The nanobody covers a patch of its target built from three parts. A loop running from Leu55 to Thr64 offers greasy Met57, Pro59 and Pro62 beside acidic Asp60. Strand residues Phe17, Tyr19 and Phe21 add aromatic surface, and a helix brings Glu115 and Gln116, with Arg110 close by. The target is a T-box domain-containing protein from Rhabditida; T-box domains are known for binding DNA.

Every structure and every outcome below is computed, not measured in a laboratory.

Target sequence: MFPTMKLSISGCEPDVFYYVFLDVVPVDNRRYRYIYNKSSWLTAGKAEPTPRNRLYMHPDSPFTGEQLSNQIISFEKAKLTNNEVDKTGHLILNSMHKYQPRIHIVRRSRERPIEQALTIDLHNEHYKTFQFKETQFMAVTAYQNQLITKLKIEKNPFAKVNTSSIIPPNSSVERVSKKDSTNMKLIN

Starting binder: QVQLQESGGGLVQPGGSLRLSCAASGSISNLYAMGWYRQTPGNQRELVATIYRAGTTRYADSLKGRFTISRENAENTVYLQMNSLKPEDTAIYYCKYVSRLGSLTFEDYWGQGTQVTVSS

This is the structural model for those sequences.
Amino acid sequence: MFPTMKLSISGCEPDVFYYVFLDVVPVDNRRYRYIYNKSSWLTAGKAEPTPRNRLYMHPDSPFTGEQLSNQIISFEKAKLTNNEVDKTGHLILNSMHKYQPRIHIVRRSRERPIEQALTIDLHNEHYKTFQFKETQFMAVTAYQNQLITKLKIEKNPFAKVNTSSIIPPNSSVERVSKKDSTNMKLIN
Amino acid sequence: QVQLQESGGGLVQPGGSLRLSCAASGSISNLYAMGWYRQTPGNQRELVATIYRAGTTRYADSLKGRFTISRENAENTVYLQMNSLKPEDTAIYYCKYVSRLGSLTFEDYWGQGTQVTVSS
Repeated sequence: MFPTMKLSISGCEPDVFYYVFLDVVPVDNRRYRYIYNKSSWLTAGKAEPTPRNRLYMHPDSPFTGEQLSNQIISFEKAKLTNNEVDKTGHLILNSMHKYQPRIHIVRRSRERPIEQALTIDLHNEHYKTFQFKETQFMAVTAYQNQLITKLKIEKNPFAKVNTSSIIPPNSSVERVSKKDSTNMKLIN
Repeated sequence: QVQLQESGGGLVQPGGSLRLSCAASGSISNLYAMGWYRQTPGNQRELVATIYRAGTTRYADSLKGRFTISRENAENTVYLQMNSLKPEDTAIYYCKYVSRLGSLTFEDYWGQGTQVTVSS
């Protein structure tokens, strides 16, 4: 699991279809390790080769702009794996690497919905991307998480990894410069 | 596997109304969309209406305002309310269920169809 994100979206055109996608991208070119007696992360070398980047479509897509503006969006059902040959559509990543979740809002006319299983190329779409630094996370295996959880410090709510969602604080809306008035706000 | 049971077809006079229903059963936890298509002899199936998981709807342009798709609270049954029926609406109406297998992977299931005949 990665940190729970709750999102509020505004500025959408009411009668247009919107698809909400999630992906995860490496924050840097580093591999990490956890220092248990210091409860801290250190760089351990150069990152492993990046797995194929996948898009996860929110299961309630498509939304009308009105519907999208009237609800809180979360990705509770999105799942992560380190299995490069996964066929179930999980987001693929390397353990012991740091990732940034990104949210992509794709606008489509009602006449051109996404109908078939296919590779969506955002480059060919009308879209806007949002990200929030406080949603960055360290990917760990279940075993590594058990060891880290035993050593977690409950006094530091930002130290949790993979056993409970990191609850992001109230965050600024990332406003990418565009004529598109769509905005996104991270909700704690 | 998804099984679809259609009902509500029949003979109706021009200007009349019918309500089609489609009940889904089986492996229905991964719903993406349900909808109605229709087919006349010698032609391909054409979209009538779709309702997506979140309740978003889509209609064929020529049918806007006369037909309404809806879903009951259990989300296992969809309806097509057809008003102001015309002879050209005569067709076999098929229910479609779209299951989501993965993030961008879908599987379609079709009903057996129900005949709608609009004739004086």

Residues are numbered sequentially along each chain. The binder's three variable loops are CDR1, CDR2 and CDR3. Each step changes the parent, meaning the best-ranked design so far, and a variant becomes the new parent only if it is predicted to do better.

## Step 1: G55H + S103M

Evaluate how this pair affects the binder compared with the parent. Gly55, in CDR2, only grazes the target's Gln67. Ser103, in CDR3, hydrogen-bonds to the backbone of Leu55 and Met57 and rests on Tyr56.

The variant probably matches the parent, which stays. His55 still only grazes Gln67. Met103 gives up the hydrogen bonds but lies against Arg54, Leu55, Tyr56, Gly89 and Leu91. Its larger greasy surface may make up for the lost polar contacts.

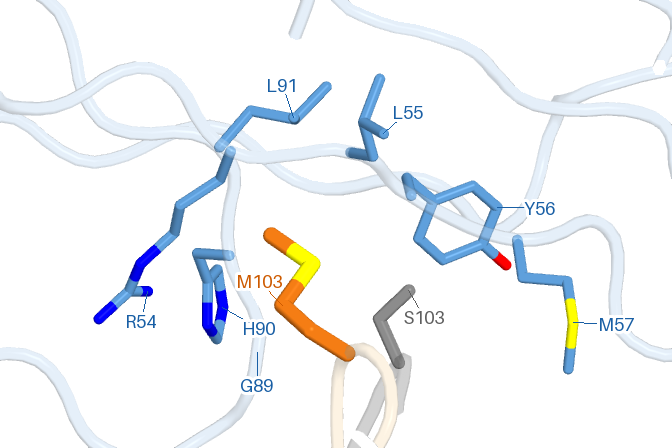
Close-up of S103M, old side chain gray and new one orange, with target residues including Leu55, Tyr56 and Met57 in blue. Each close-up shows one of several predicted models, with close polar atoms joined by dashes; only those that persist from model to model count as bonds in the text.

## Step 2: I28T + L101I

Determine whether this variant retains, exceeds or falls short of the parent's binding. Ile28, in CDR1, has no steady contact with the target, and Leu101, in CDR3, merely brushes Thr88.

It is predicted to retain it, so the parent is unchanged. Thr28 still touches nothing, and Ile101 only brushes Lys87. Side chains this far from the target probably have little direct say in binding.

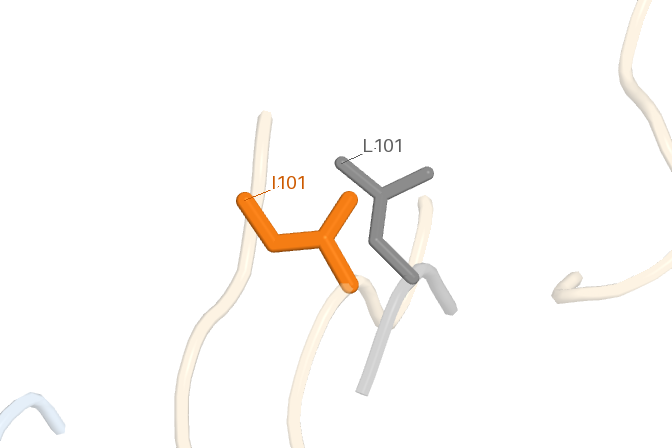
Close-up of L101I; no target residue is close enough to be drawn.

## Step 3: Y32G + A54I

Could these changes give the binder a tighter hold? Tyr32, in CDR1, lies against the target's Met57 and Pro62. Ala54, in CDR2, sits on Asp60.

No, the predicted hold is much looser, and the parent stays. The model does not settle on a dependable placement, so there are no new contacts to read. Glycine removes the whole aromatic side chain at position 32, a likely source of trouble, though Ile54 arrived with it and could share the blame.

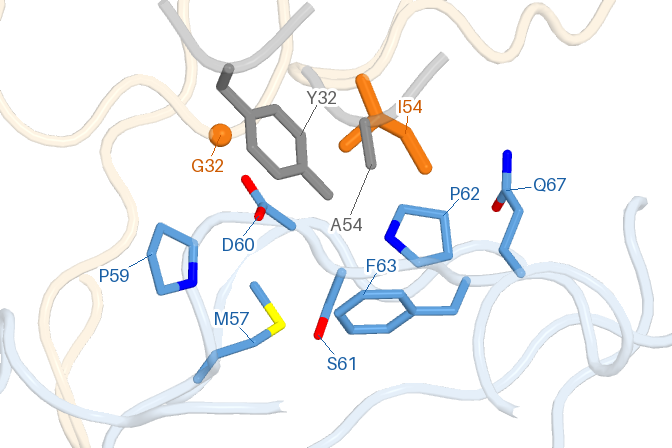
Close-up of Y32G + A54I, with target residues including Met57, Asp60 and Pro62.

## Step 4: L104Y + F106Y

If both changes went into CDR3, would the complex be more or less stable? Leu104 packs against the target's Met57 and Ile120, and Phe106 against Met57 and Gln116.

Less stable, by prediction, so the parent is kept. Tyr104 hydrogen-bonds to the backbone of Leu55 and leans on Thr119, while Tyr106 keeps only Gln116. Both lose Met57, and Ser103 loses its bond to that residue's backbone. Added hydroxyl groups may suit this greasy patch poorly.

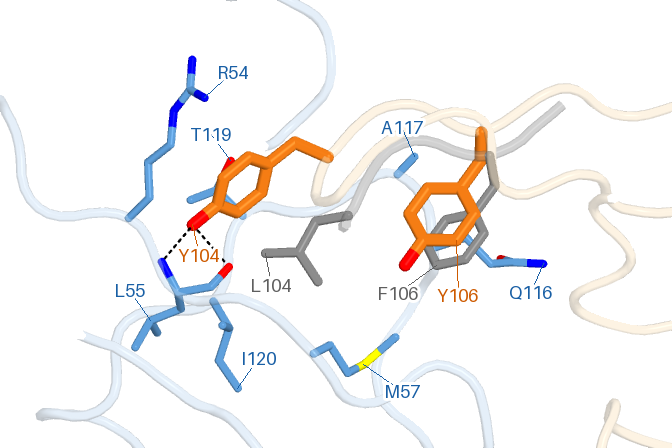
Close-up of L104Y + F106Y, with target residues including Leu55, Met57, Gln116 and Ile120.

## Step 5: Y32I + G102L

Evaluate this pair against the parent. Tyr32 again covers Met57 and Pro62, while Gly102, in CDR3, just reaches Thr88.

It probably underperforms the parent, which remains in place. Ile32 keeps Met57 and swaps Pro62 for Glu115; Leu102 makes only glancing contacts. Tyr52 gains a hydrogen bond to Glu115, but Thr56 and Arg100 lose theirs to the backbone of Pro62 and Met57. Isoleucine is greasy but not aromatic, which may matter here, although Leu102 is not cleared.

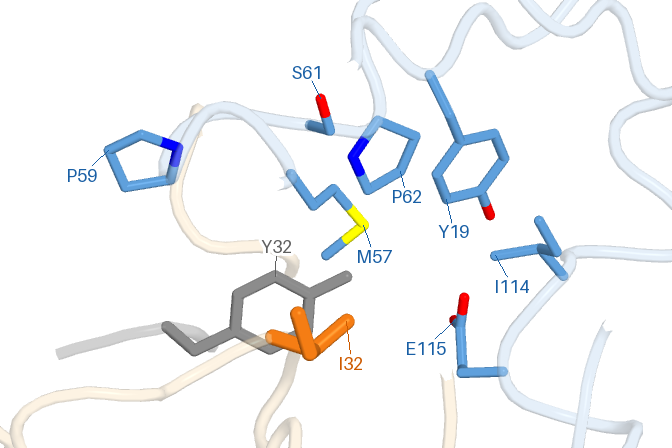
Close-up of Y32I, with target residues including Met57, Pro62 and Glu115.

## Step 6: R58D + F106Y

Determine whether this variant holds its own against the parent. Arg58, in CDR2, forms a salt bridge with the target's Glu115, hydrogen-bonds to the backbone of Arg110 and packs on Pro113. Phe106 rests on Met57 and Gln116.

It is predicted to fall short, and the parent carries on. Asp58 finds a new salt bridge with Arg108 and touches Phe17 and Ile114; Tyr106 packs on Met57 and Leu118. The reversed charge cannot pair with Glu115, a plausible cost, but F106Y may also contribute.

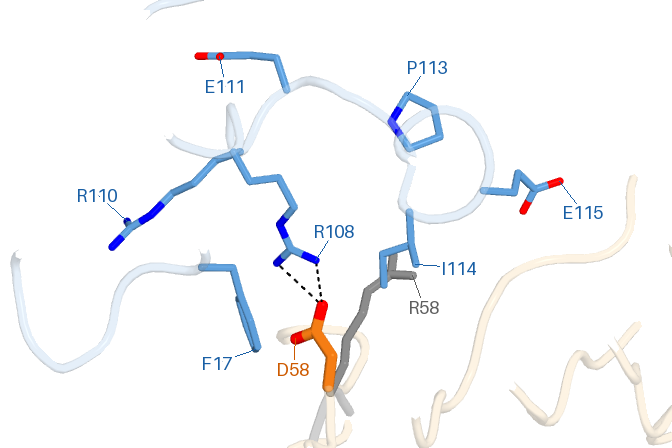
Close-up of R58D, with target residues including Arg108, Arg110 and Glu115.

## Step 7: A54L + R100G

Could this pair tighten the grip? Ala54 sits on Asp60. Arg100, in CDR3, hydrogen-bonds to the backbone of Met57 and packs on Pro59.

No, a looser hold is predicted, and the parent stands. Leu54 reaches more of the target, covering Asp60, Phe63 and Gln67, but Gly100 touches nothing steadily. Thr56 and Ser103 also lose their hydrogen bonds to the target's backbone. Glycine has no side chain to do arginine's work, which probably hurts, though the bulkier Leu54 may have a part.

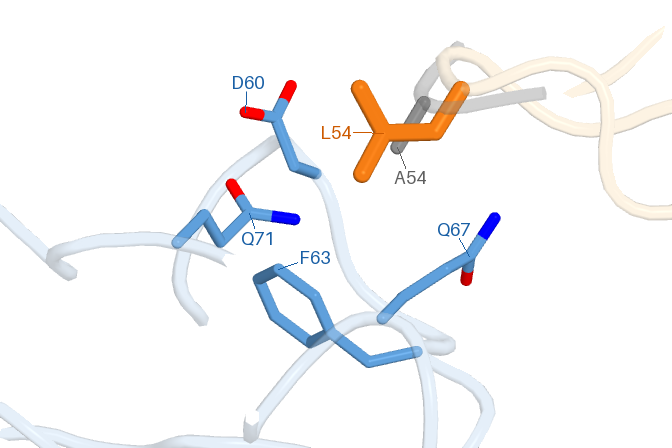
Close-up of A54L, with target residues Asp60, Phe63, Gln67 and Gln71.

## Step 8: T57V + R100K

If these two changes were made, would the complex gain or lose stability? Thr57, in CDR2, uses its own backbone to hydrogen-bond to the target's Arg110. Arg100 binds the backbone of Met57 and packs on Pro59.

It would be less stable, according to the prediction, so the parent is retained. Val57 only skims Phe17. Lys100 keeps its hydrogen bond but packs on Met57 instead of Pro59. Lysine preserves the charge without arginine's broad, flat end, which may be part of the answer; the pair leaves the shares unresolved.

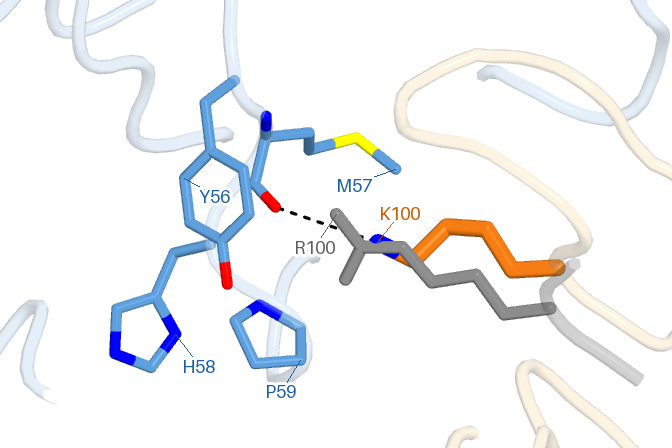
Close-up of R100K, with target residues Tyr56, Met57, His58 and Pro59.

## Step 9: L31F + G55D

Evaluate this variant beside the parent. Leu31, in CDR1, has no steady contact with the target, and Gly55 only grazes Gln67.

It probably matches the parent, which is not replaced. Phe31 still makes no steady contact, and Asp55 grazes Gln67 just as glycine did. Position 55 seems to sit at the rim, where even a charge changes little.

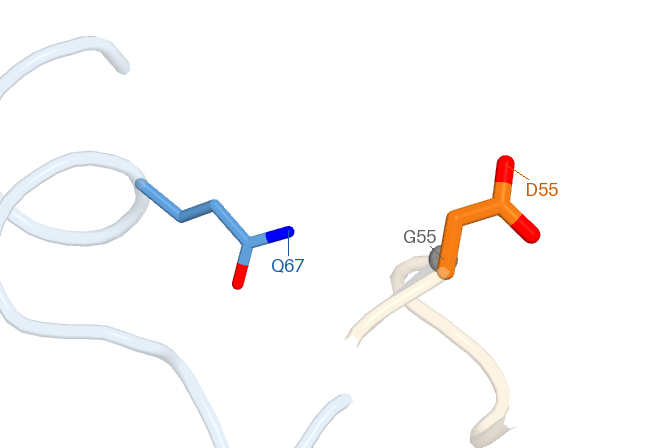
Close-up of G55D, with target residue Gln67.

## Step 10: Y52N + L101P

Determine how this variant's binding compares with the parent's. Tyr52, in CDR2, packs against the target's Phe17 and Pro62. Leu101 barely meets Thr88.

It is predicted to fall far short, leaving the parent as it was. No trustworthy placement emerges, so new contacts cannot be described. Asparagine is small and polar where an aromatic ring had covered greasy surface, a likely loss, but Pro101 may disturb its loop as well.

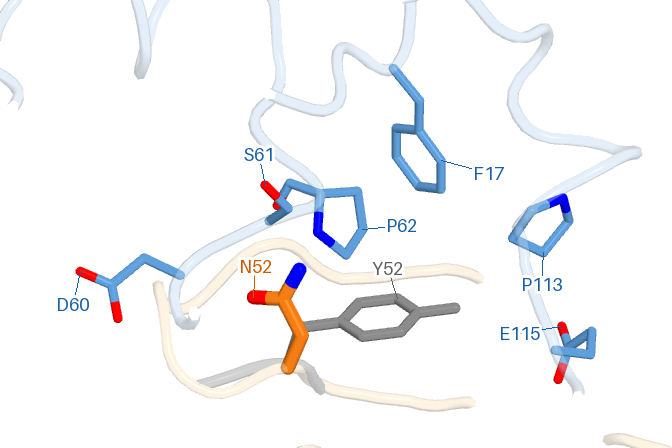
Close-up of Y52N, the variant laid onto the earlier design's pose, with target residues including Phe17, Pro62 and Glu115.

## Step 11: T57I + R58N

Could this pair improve the hold? Thr57 makes its backbone hydrogen bond to Arg110. Arg58 bonds to the backbone of Arg110, packs on Pro113 and pairs with Glu115.

Yes, a tighter hold is predicted, and this variant becomes the parent. Ile57 merely skims Phe17. Asn58 loses the salt bridge but packs on Phe17 and Arg110, and hydrogen-bonds to both the backbone and the side chain of Arg110. A neutral polar group may sit more easily beside that positive charge than arginine did, though Ile57 could also be helping.

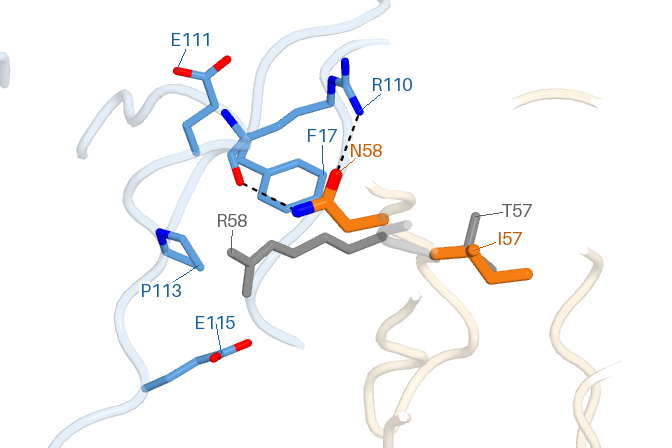
Close-up of T57I + R58N, with target residues including Phe17, Arg110 and Glu115.

## Step 12: Y52P + I57V

If the new parent took these changes, would the complex be more or less stable? Tyr52 now packs on Phe17 and Pro62 and hydrogen-bonds to Glu115. Ile57 only skims Phe17.

Less stable, the model suggests, so the parent holds its place. The binder settles in a different pose, where neither Pro52 nor Val57 has a steady contact. Proline offers neither the aromatic ring nor the hydroxyl of tyrosine, which probably matters, though Val57 is not ruled out.

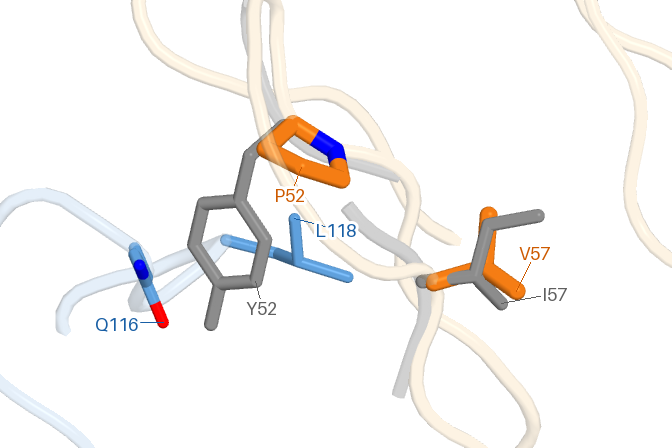
Close-up of Y52P + I57V, the old binder laid onto the new pose, with target residues Gln116 and Leu118.

## Step 13: A54G + D108T

Evaluate this pair against the parent. Ala54 sits on Asp60, and Asp108, in CDR3, lightly touches Glu115.

It probably outperforms the parent and takes over that role. Gly54 only grazes Asp60, and Thr108 has no steady contact. Tyr32 gains a hydrogen bond to Glu115, while Ser103 no longer packs on Tyr56. Removing a negative charge near Glu115 may ease repulsion, but nothing here separates that from the effect of Gly54.

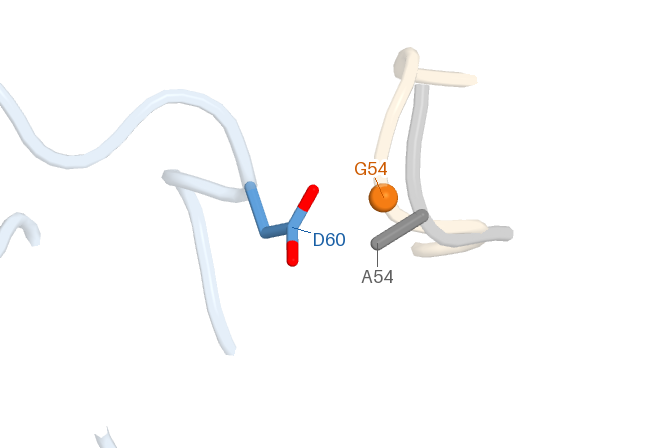
Close-up of A54G, with target residue Asp60.

## Step 14: S103N + L104I

Determine whether binding survives this pair in the current parent. Ser103 hydrogen-bonds to the backbone of Leu55 and Met57. Leu104 packs on Phe21, Leu55 and Ile120.

It is predicted to be retained, with no change of parent. Asn103 only grazes Arg54 and Leu55, while Ile104 keeps Phe21 and Ile120. Isoleucine is about as large and greasy as leucine, which may explain why position 104 tolerates it.

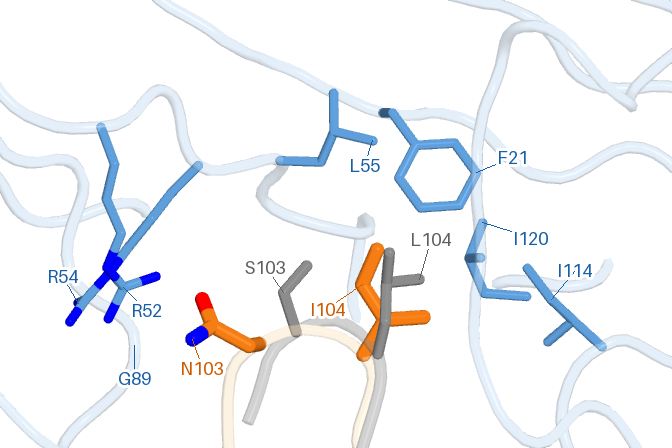
Close-up of S103N + L104I, with target residues including Phe21, Leu55 and Ile120.

## Step 15: Y52L + N58Q

Could these changes strengthen the grip? Tyr52 packs on Phe17, Pro62 and Glu115 and hydrogen-bonds to Glu115. Asn58 packs on Phe17 and bonds to Arg110, both backbone and side chain.

No, the hold is expected to be looser, and the parent is kept. The pose shifts. Leu52 touches Pro62 and Ile114, and Gln58 moves its hydrogen bond to the backbone of Ile114. Leucine cannot make tyrosine's hydrogen bond, a probable cost, but the longer Gln58 may add its own.

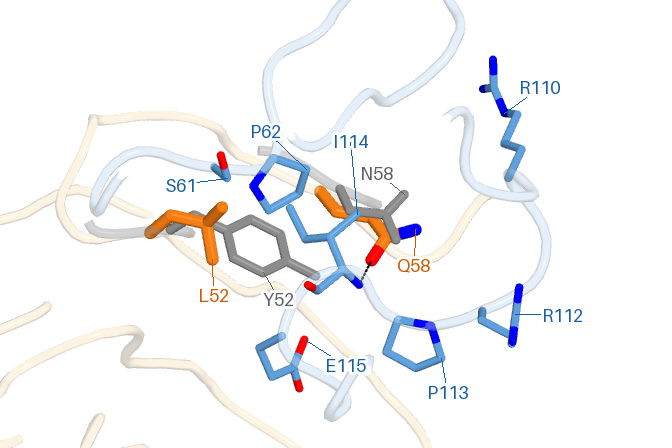
Close-up of Y52L + N58Q, with target residues including Pro62, Arg110, Ile114 and Glu115.

## Step 16: I28T + L31F

If both CDR1 changes went in together, would the complex be more or less stable? Neither Ile28 nor Leu31 has a steady contact with the target.

More stable, by prediction, and the variant becomes the parent. Thr28 and Phe31 still touch nothing steadily. Nearby, Tyr32 trades its hydrogen bond to Glu115 for one to the backbone of Ser61, and Tyr37 gains one to Gln116. The changes might act by adjusting the loop, but the contacts do not settle it.

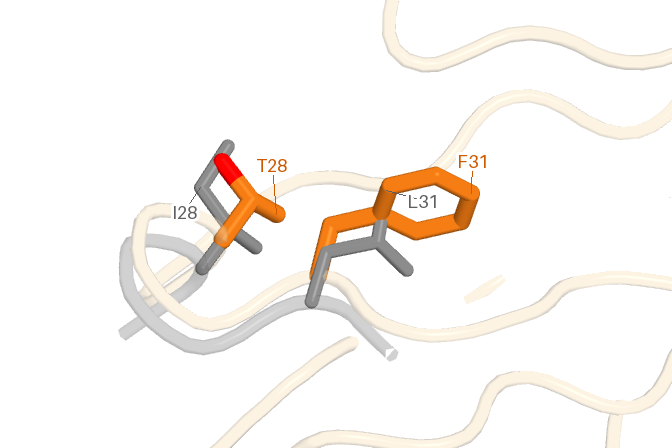
Close-up of I28T + L31F; no target residue is close enough to be drawn.

## What this target wants from a binder

The best design overall is the variant from step 16, which also carries the changes from steps 11 and 13. It is predicted to bind far better than the starting design.

Final binder: QVQLQESGGGLVQPGGSLRLSCAASGSTSNFYAMGWYRQTPGNQRELVATIYRGGTINYADSLKGRFTISRENAENTVYLQMNSLKPEDTAIYYCKYVSRLGSLTFETYWGQGTQVTVSS

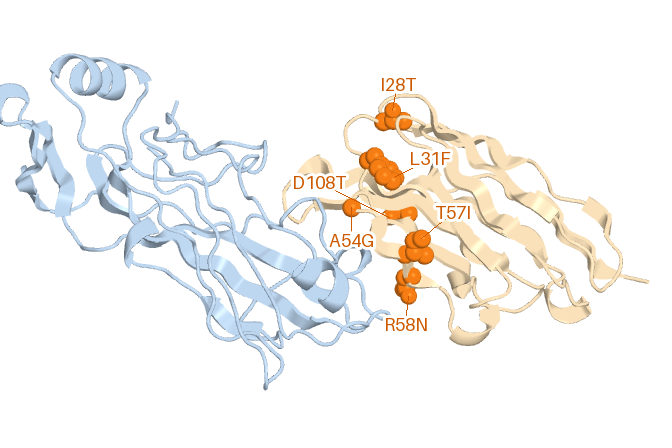
The whole final complex, target pale blue and binder pale orange, with side chains that differ from the start as orange spheres.

The predictions favor aromatic side chains at binder positions 32 and 52, where tyrosine covers Met57, Pro62 and Glu115. Every replacement tried at either position ranked lower, though always alongside a second change. Position 58 seems to want a short, neutral, polar side chain: asparagine reaches Arg110, while aspartate and glutamine appeared only in weaker pairs.

In CDR3, the predictions favor arginine at 100 and a greasy side chain at 104, where leucine and isoleucine both serve. Phenylalanine looks preferable to tyrosine at 106, although that swap was never tested alone. Position 103 is forgiving.

Small residues look safest at 54, and a negative charge at 108 may be best avoided near Glu115; neither point was isolated. Positions 28, 31 and 55 lack firm contacts, yet the last step suggests that residues beside the interface can still matter.